# Editing a minibinder against a glutaredoxin family protein

The target is a glutaredoxin family protein, or possibly one domain of it: MADKNVTVYSTQTCPYCKMVKEFLKENGVAFKEVDVAADPKEAEALVARTGQMGVPQIDIDGDVVVGFDKDKLKKKLGL

The starting binder: SEEEEEEGEITEEDIEEFEEFIEEYERIVERMPDSPPSVQPIPIEVFIELVREGRMSLRRLRKYLRNSPKRFSKKDAEEILRELERFLRELRQ

Structure prediction before any mutation:
């Protein structure tokens, strides 16, 4: 059971996205994936929310971390 | 039909504003530091297609591009610039 709702907005070719997903898996954090290149409506919605056109973006209970920032992810996930 | 299409049409004014934005974006990219990127851009073609479909305006595309450059590598921003220039040429045909 995850105490937090984690969604990773990603593309298939993004190395930082792969790094984020590996980091979350290694720490036992369950997450959903949204491929924003495959689903343009999701890309539009994400950018409208955050103003950021890059991936990864990690939504942790509504609080978004932009980019692979290991220290920030650890803090927000209580790791 | 030869009748005007409904909303979502890109006007000549929109195209001129987009060209002015591309010139501004080029100057932003020239000034960007060679620092490590924190993200990879979502392929710009995703957003260009939304504009073609009338789901995103050129004004909204410009707004998002202005907000994002500080996080991209300079090389990624230069690639975005080339794709924007290609789209501008498409709009003028």
């Amino acid at each position: 059971m995850a105490d937090k709702n984690v969604t990773v907005y990603s593309t298939q070719t993004c190395p930082y996205c792969k790094m984020v997903k590996e980091f979350l898996k290694e720490n036992g954090v369950a997450f959903k994936e949204v491929d924003v290149a495959a689903d343009p409506k999701e890309a539009e919605a994400l950018v409208a929310r955050t103003g950021q056109m890059g991936v990864p973006q990690i939504d942790i209970d509504g609080d978004v971390v932009v980019g692979f920032d290991k220290d920030k992810l650890k803090k927000k996930l209580g790791l | 039909s030869e009748e005007e299409e409904e909303e979502g049409e890109i006007t000549e004014e929109d195209i001129e504003e987009f060209e002015e934005f591309i010139e501004e974006y080029e100057r932003i990219v020239e000034r960007m530091p060679d620092s490590p990127p924190s993200v990879q851009p979502i392929p710009i073609e995703v957003f260009i297609e939304l504009v073609r479909e009338g789901r995103m305006s050129l004004r909204r595309l410009r707004k998002y591009l202005r907000n994002s450059p500080k996080r991209f590598s300079k090389k990624d921003a230069e690639e975005i610039l080339r794709e924007l220039e290609r789209f501008l040429r498409e709009l003028r045909q």

However plausible they look, all structures and binding effects here are computed predictions, not measurements.

## Proline 37 to methionine, serine 38 to tyrosine, phenylalanine 72 to tyrosine

Problem: Are these binder edits harmful or helpful to the complex?

Solution: Harmful, by prediction. In the binder's loop, Met37 trades proline's packing on target Tyr16 for a backbone hydrogen bond. Tyr38, unlike serine, packs on Tyr16 and bonds backbone to backbone with target Phe68. Binder loop position 72 still touches target Met53. These contacts don't explain the decline, and the starting design remains the incumbent.

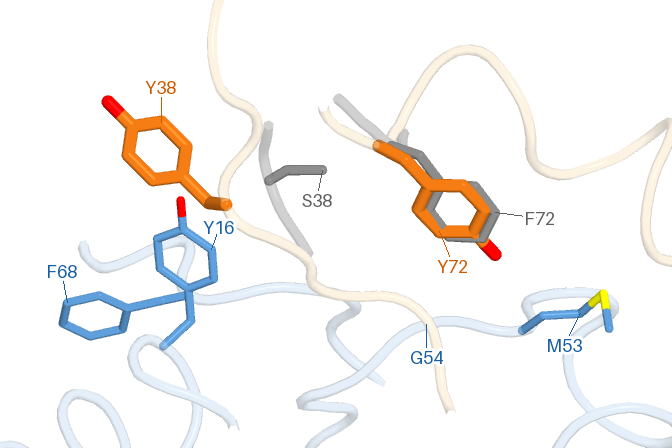
Serine 38 to tyrosine and phenylalanine 72 to tyrosine, with old side chains gray, new ones orange, and target Tyr16, Met53 and Phe68 blue. Here and below, any dashes link polar atoms that lie close in one sampled model; the description keeps to bonds found in a majority of the models.

## Serine 38 to histidine, phenylalanine 47 to tyrosine

Problem: Is this pair worth making in the binder?

Solution: Probably not; binding is predicted to fall. His38 gains packing and a backbone hydrogen bond with target Phe68, but binder Pro43 leaves target Ala37. Tyr47, in helix 3, keeps phenylalanine's contacts with target Ala43, Val47 and Met53, though its hydroxyl may suit that greasy patch poorly. The incumbent stays.

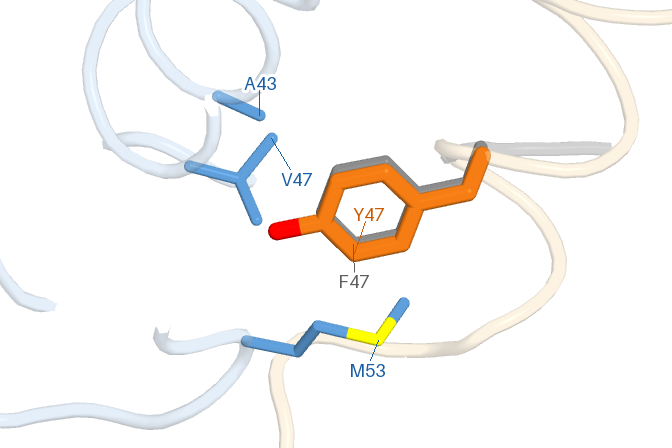
Phenylalanine 47 to tyrosine, beside target Ala43, Val47 and Met53.

## Proline 37 to valine, glutamine 40 to isoleucine, leucine 50 to lysine

Problem: Would you expect these edits to help the binder engage?

Solution: No, they should hinder it. In the loop, Val37 adds a backbone hydrogen bond to target Tyr16, and Ile40 adds packing there. Lys50, in helix 3, forms a salt bridge with target Glu44 where leucine only packed, but binder Arg55 loses its own. The bridge may simply have changed hands. None is kept.

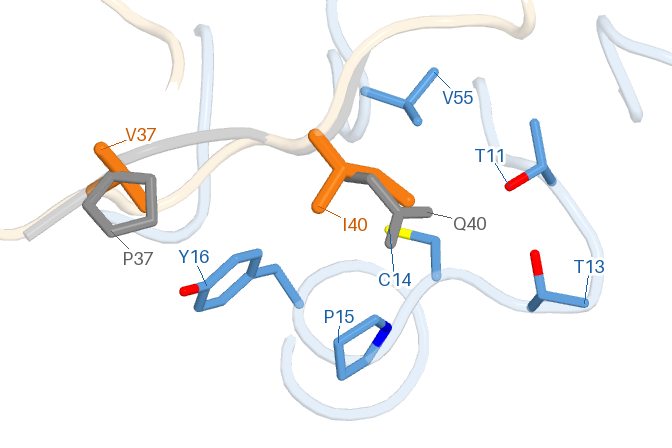
Glutamine 40 to isoleucine and proline 37 to valine, near target Cys14, Tyr16 and Val55.

## Serine 38 to proline, phenylalanine 47 to tyrosine, leucine 61 to arginine

Problem: What do these edits do to binding?

Solution: They are predicted to weaken it greatly. The candidate has no reliable placement on the target, so explanations are guesses. Pro38 lacks a backbone NH to offer target Phe68, while Arg61, in helix 4, puts a charge where leucine grazed the hydrophobic target Met53. The incumbent holds.

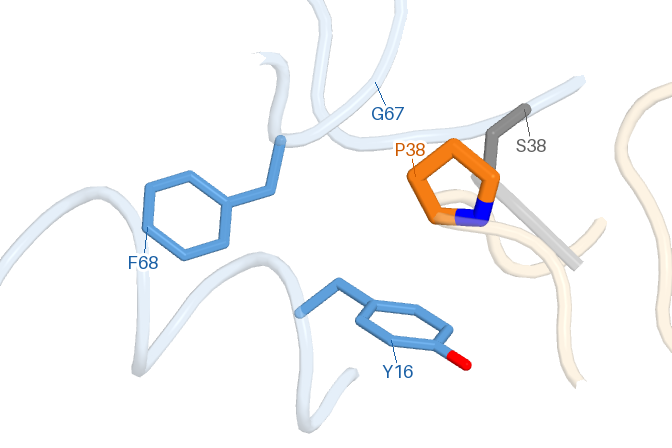
Serine 38 to proline, with target Tyr16, Gly67 and Phe68.

## Phenylalanine 47 to isoleucine, leucine 50 to alanine

Problem: Are these helix 3 edits harmful or helpful?

Solution: Harmful, in the prediction. Ile47 still meets target Val47 and Met53 but misses Ala43, which the larger ring reached. Ala50 retains leucine's contact with target Glu44. Binder Ser68 also loses its hydrogen bond to the target's Met53 backbone. Thinner coverage of the hydrophobic patch may be responsible, and the candidate is dropped.

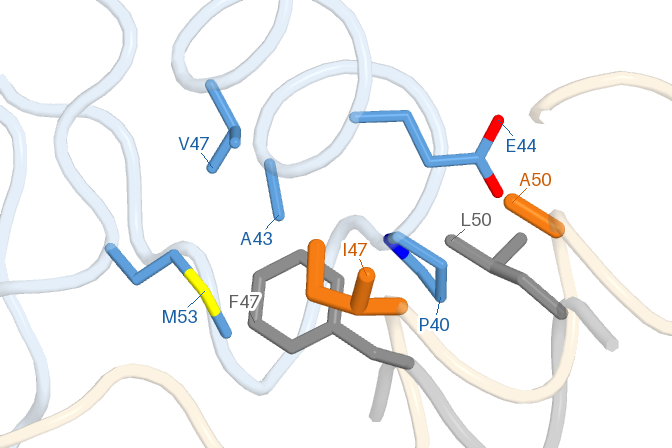
Phenylalanine 47 to isoleucine and leucine 50 to alanine, facing target Ala43, Glu44, Val47 and Met53.

## Glutamine 40 to isoleucine, phenylalanine 47 to asparagine, phenylalanine 72 to methionine

Problem: Is this trio worth adopting?

Solution: Probably not; predicted binding falls steeply, and no dependable arrangement of the complex emerges. Both replaced rings rested on target Met53. Small, polar Asn47 looks especially ill suited to that surface, although the edits cannot be judged separately. The incumbent stands.

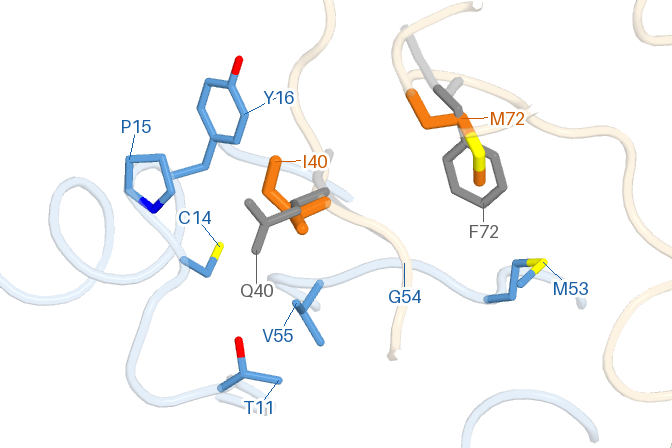
Glutamine 40 to isoleucine and phenylalanine 72 to methionine, with target Cys14, Met53 and Val55.

## Leucine 50 to lysine, leucine 61 to tyrosine

Problem: Would you expect this pair to improve engagement?

Solution: No, it should hinder engagement badly. Lys50 and binder Arg60 form salt bridges with target Glu44, while binder Arg55 again loses its bridge. Tyr61 packs on target Met53, which leucine only brushed. The larger ring might crowd the binder's core, but the contacts don't account for so large a loss. Neither edit is kept.

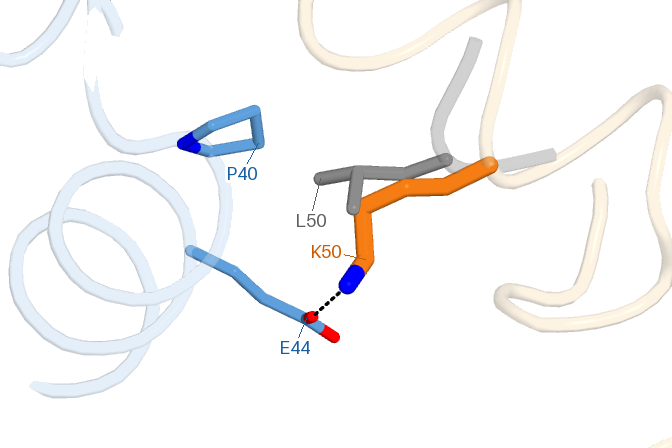
Leucine 50 to lysine, beside target Pro40 and Glu44.

## Tyrosine 64 to tryptophan, arginine 71 to asparagine

Problem: What do these helix 4 edits do to binding?

Solution: Nothing notable; predicted binding holds steady. Trp64 keeps tyrosine's contacts with target Val47, Ala48 and Met53 and extends to Glu44. The shorter Asn71 still hydrogen bonds to target Gln52 but no longer reaches Val66. The changes may cancel, or both may matter little. The incumbent remains.

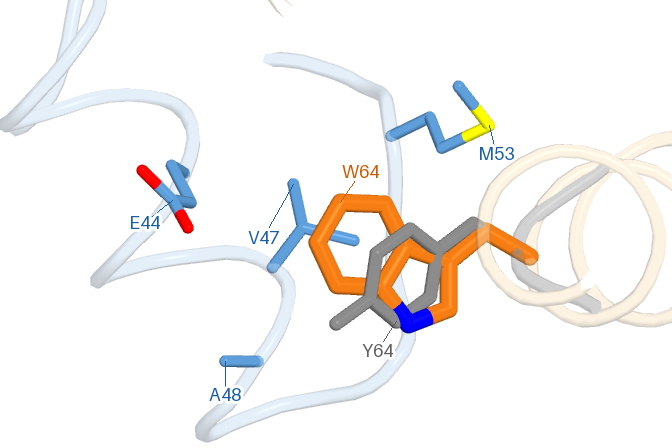
Tyrosine 64 to tryptophan, against target Glu44, Val47, Ala48 and Met53.

## Serine 38 to asparagine, arginine 62 to methionine

Problem: Is this pair harmful or helpful to the complex?

Solution: Helpful, by prediction. Where serine only skimmed the target, Asn38 packs on its Gly67 and bonds backbone to backbone with its Phe68, though binder Val39 leaves target Gly54. Position 62, in helix 4, has no lasting target contact either way. Asn38 is the likelier contributor, but histidine and tyrosine made that bond in weaker candidates, so the bond alone seems insufficient. Both edits enter the new incumbent.

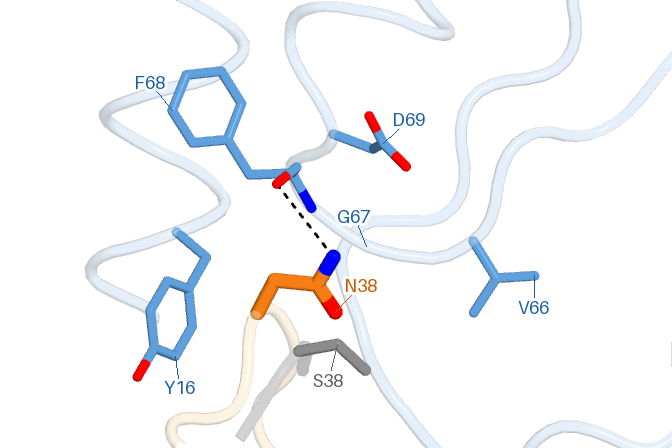
Serine 38 to asparagine, near target Gly67 and Phe68.

## Asparagine 38 to leucine, asparagine 67 to glutamate, phenylalanine 72 to asparagine

Problem: Are these edits worth making?

Solution: Probably not; a large drop in binding is predicted. Leu38 keeps the backbone bond to target Phe68 but loses packing on Gly67. Glu67, in binder helix 4, gains a backbone hydrogen bond with target Gln52. Asn72 gives up phenylalanine's contacts with target Met53 and Gly54, plausibly uncovering hydrophobic surface. The incumbent stays.

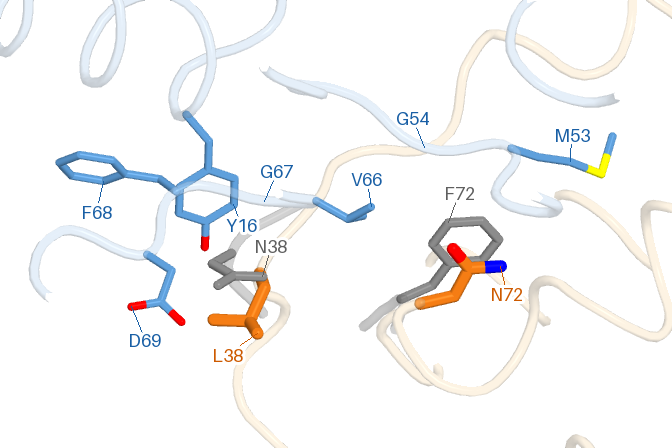
Asparagine 38 to leucine and phenylalanine 72 to asparagine, with target Met53, Gly54, Gly67 and Phe68.

## Proline 41 to glutamine, leucine 65 to phenylalanine

Problem: Would you expect these edits to help engagement?

Solution: No, they should hinder it severely. Gln41 hydrogen bonds to the backbone of target Met53, which proline hardly met, while binder Ser68 loses its bond there. Phe65, in helix 4, packs on Met53 as leucine did. A floppier loop or a crowded helix could be the cost, though the contacts establish neither. Both are discarded.

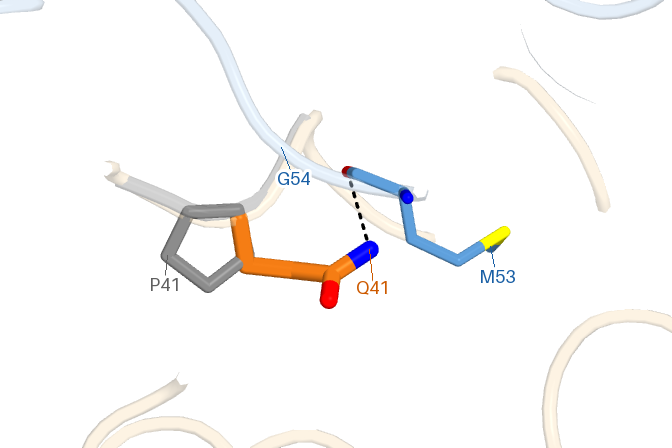
Proline 41 to glutamine, beside target Met53 and Gly54.

## Asparagine 38 to aspartate, valine 39 to aspartate

Problem: What do these loop edits do to binding?

Solution: They weaken predicted binding. Asp38 loses its hold on target Gly67 and Phe68, Asp39 only grazes target Val55 and Val66, and binder Pro37 stops packing on target Tyr16. Adjacent negative charges probably prefer water to this largely nonpolar surface. The incumbent is unchanged.

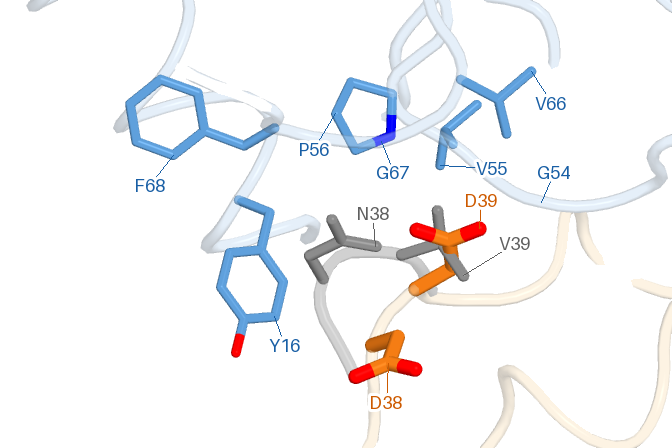
Valine 39 and asparagine 38 to aspartate, near target Val55, Val66, Gly67 and Phe68.

## Proline 37 to leucine, tyrosine 64 to tryptophan

Problem: Is this combination harmful or helpful?

Solution: Neither; it is predicted to be roughly neutral. Leu37 retains the incumbent's backbone hydrogen bond to target Tyr16 but sheds the packing. Trp64 again reaches target Glu44, which also gains a salt bridge from binder Arg60. Tryptophan seems tolerated without clear benefit, and neither edit is adopted.

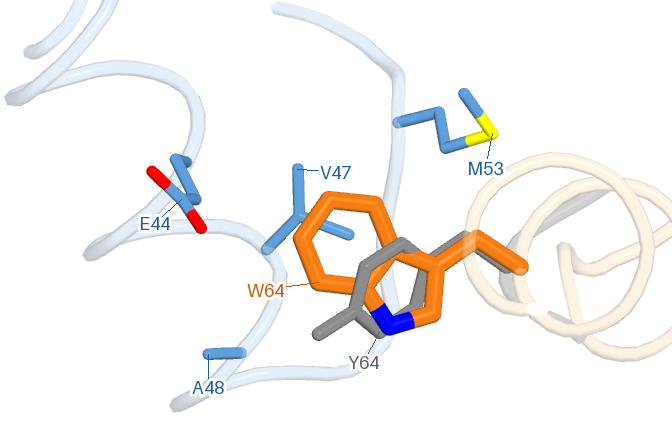
Tyrosine 64 to tryptophan, with target Glu44, Val47, Ala48 and Met53.

## Proline 37 to serine, leucine 50 to alanine

Problem: Are these substitutions worth it?

Solution: Probably, yes; a gain in binding is predicted. Ser37 keeps the backbone bond to target Tyr16 without packing on it. Ala50 still touches target Glu44 but no longer Pro40. Binder Ile42 gains target Ala43, while binder Ser68 loses its bond to target Met53. Smaller side chains may let the binder settle better, though the contacts offer no clear explanation. This candidate becomes the incumbent.

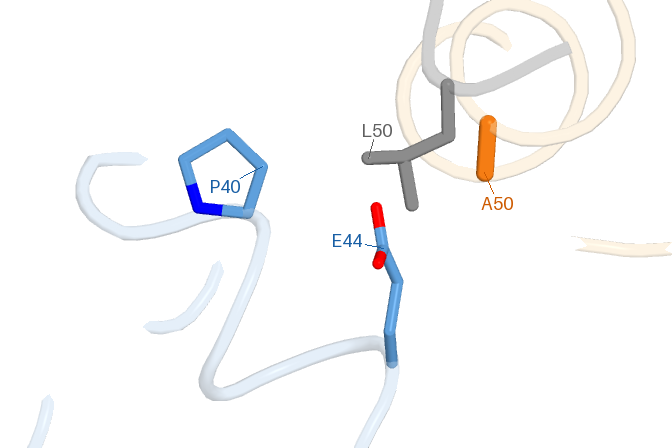
Leucine 50 to alanine, next to target Pro40 and Glu44.

## Glutamine 40 to glutamate, proline 43 to leucine, phenylalanine 72 to glutamate

Problem: Would you expect this trio to aid engagement?

Solution: No, it should hinder it greatly. Glu40 keeps its backbone bond to target Val55 but shifts packing from target Tyr16 to Pro15. Leu43 takes over binder Ile42's packing on target Val36 and Met53, suggesting the loop has slipped. Glu72 replaces hydrophobic packing on Met53 with a hydrogen bond to its backbone, perhaps a poor exchange. The incumbent holds.

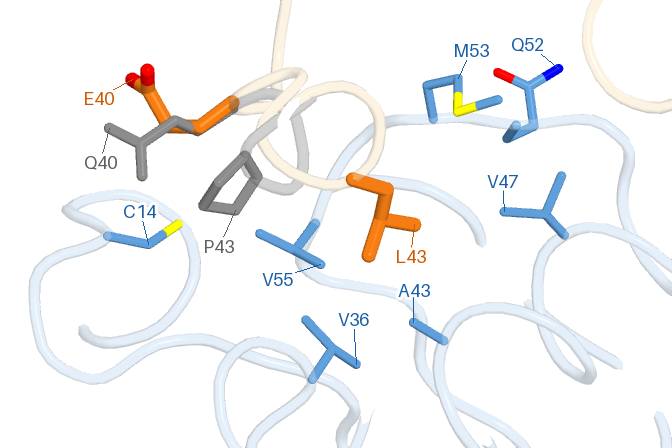
Glutamine 40 to glutamate and proline 43 to leucine, with target Cys14, Val36, Met53 and Val55.

## Asparagine 38 to glutamine, phenylalanine 72 to arginine

Problem: What does this pair do to binding?

Solution: It sharply weakens modelled binding. In the incumbent, Asn38 bonds to the backbone of target Phe68 through both backbone and side chain. Gln38, one carbon longer, loses that grip, hinting that length matters. Charged Arg72 scarcely touches target Met53, where phenylalanine packed. Neither is kept.

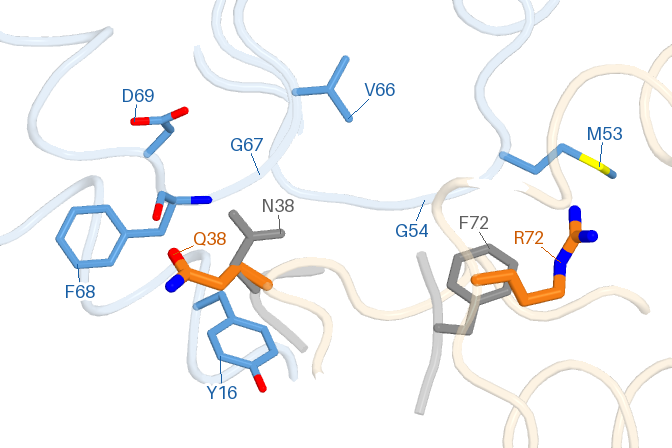
Asparagine 38 to glutamine and phenylalanine 72 to arginine, near target Met53, Gly67 and Phe68.

## Glutamate 4 to aspartate, leucine 61 to methionine, proline 69 to isoleucine

Problem: Are these edits harmful or helpful?

Solution: Helpful, according to the prediction. Positions 4, in helix 1, and 69, in helix 4, make no stable target contact, and Met61 only brushes target Met53, as leucine did. Yet binder Ile44 now packs on Met53, binder Ser68 regains its bond there, and binder Asn67 gains a backbone bond with target Gln52. The benefit looks indirect, perhaps from relieving helix 4 of a proline. All three join the incumbent.

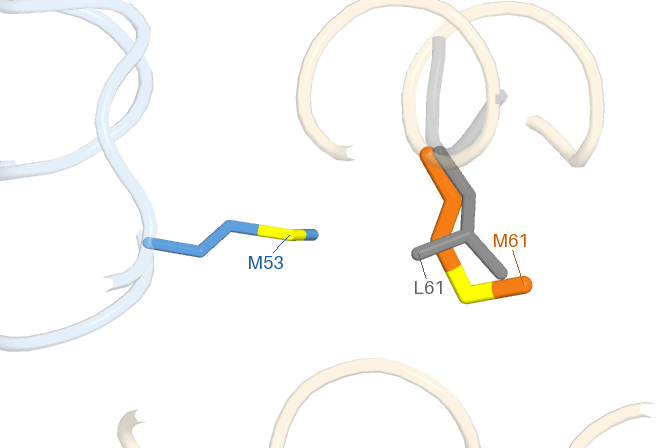
Leucine 61 to methionine, beside target Met53.

## Glutamine 40 to arginine, asparagine 67 to aspartate

Problem: Is this pair worth adding?

Solution: Not for binding; little change is expected. Arg40 preserves packing on target Cys14 and Tyr16 and the backbone bond to Val55. Asp67 preserves the backbone bond with target Gln52. Main-chain bonds may explain why these charges are tolerated. The incumbent stays.

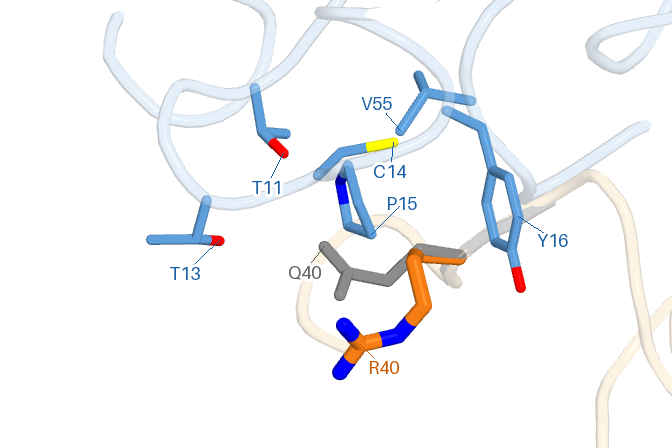
Glutamine 40 to arginine, near target Cys14, Tyr16 and Val55.

## The resulting design

The best design carries Asp4, Ser37, Asn38, Ala50, Met61, Met62 and Ile69. Its interface is confidently modelled, and it is predicted to bind far better than the start.

Its sequence: SEEDEEEGEITEEDIEEFEEFIEEYERIVERMPDSPSNVQPIPIEVFIEAVREGRMSLRRMMKYLRNSIKRFSKKDAEEILRELERFLRELRQ

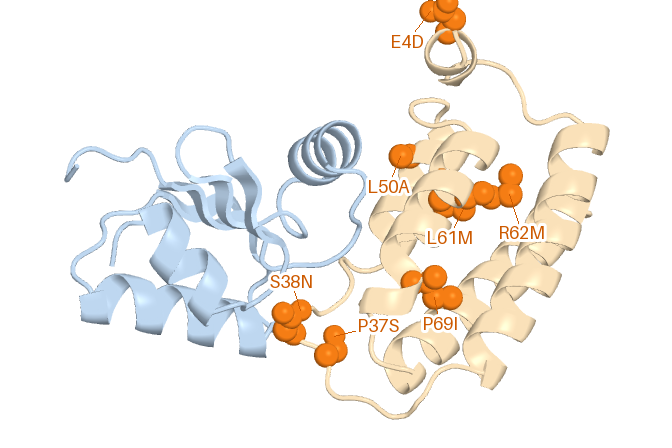
The final complex, with the target pale blue, the binder pale orange and side chains differing from the start as orange spheres.

## What this target wants

The predictions favor hydrophobic cover around target Met53, supplied by binder Ile42, Ile44, Phe47, Tyr64, Leu65 and Phe72. Every candidate replacing Phe47 or Phe72 fares worse, though always alongside other edits.

They also favor a loop that pairs with the target's backbone: binder Asn38 with target Phe68, binder Gln40 with target Val55, and binder Ile42 with target Met53. Position 38 appears to want a compact amide, and position 39 a nonpolar side chain against target Val55 and Val66.

At the edges, small side chains suffice at binder positions 37 and 50. Binder Arg55 supplies the positive partner for target Glu44, binder Ser68 bonds to the target's Met53 backbone, and binder Asn67 and Arg71 bond to target Gln52.

The predictions argue against acidic residues at binder positions 38 and 39 together, polar replacements for the phenylalanines, lysine at 50, and removing the loop prolines at 41 and 43. Added contacts alone are no guarantee of better predicted binding.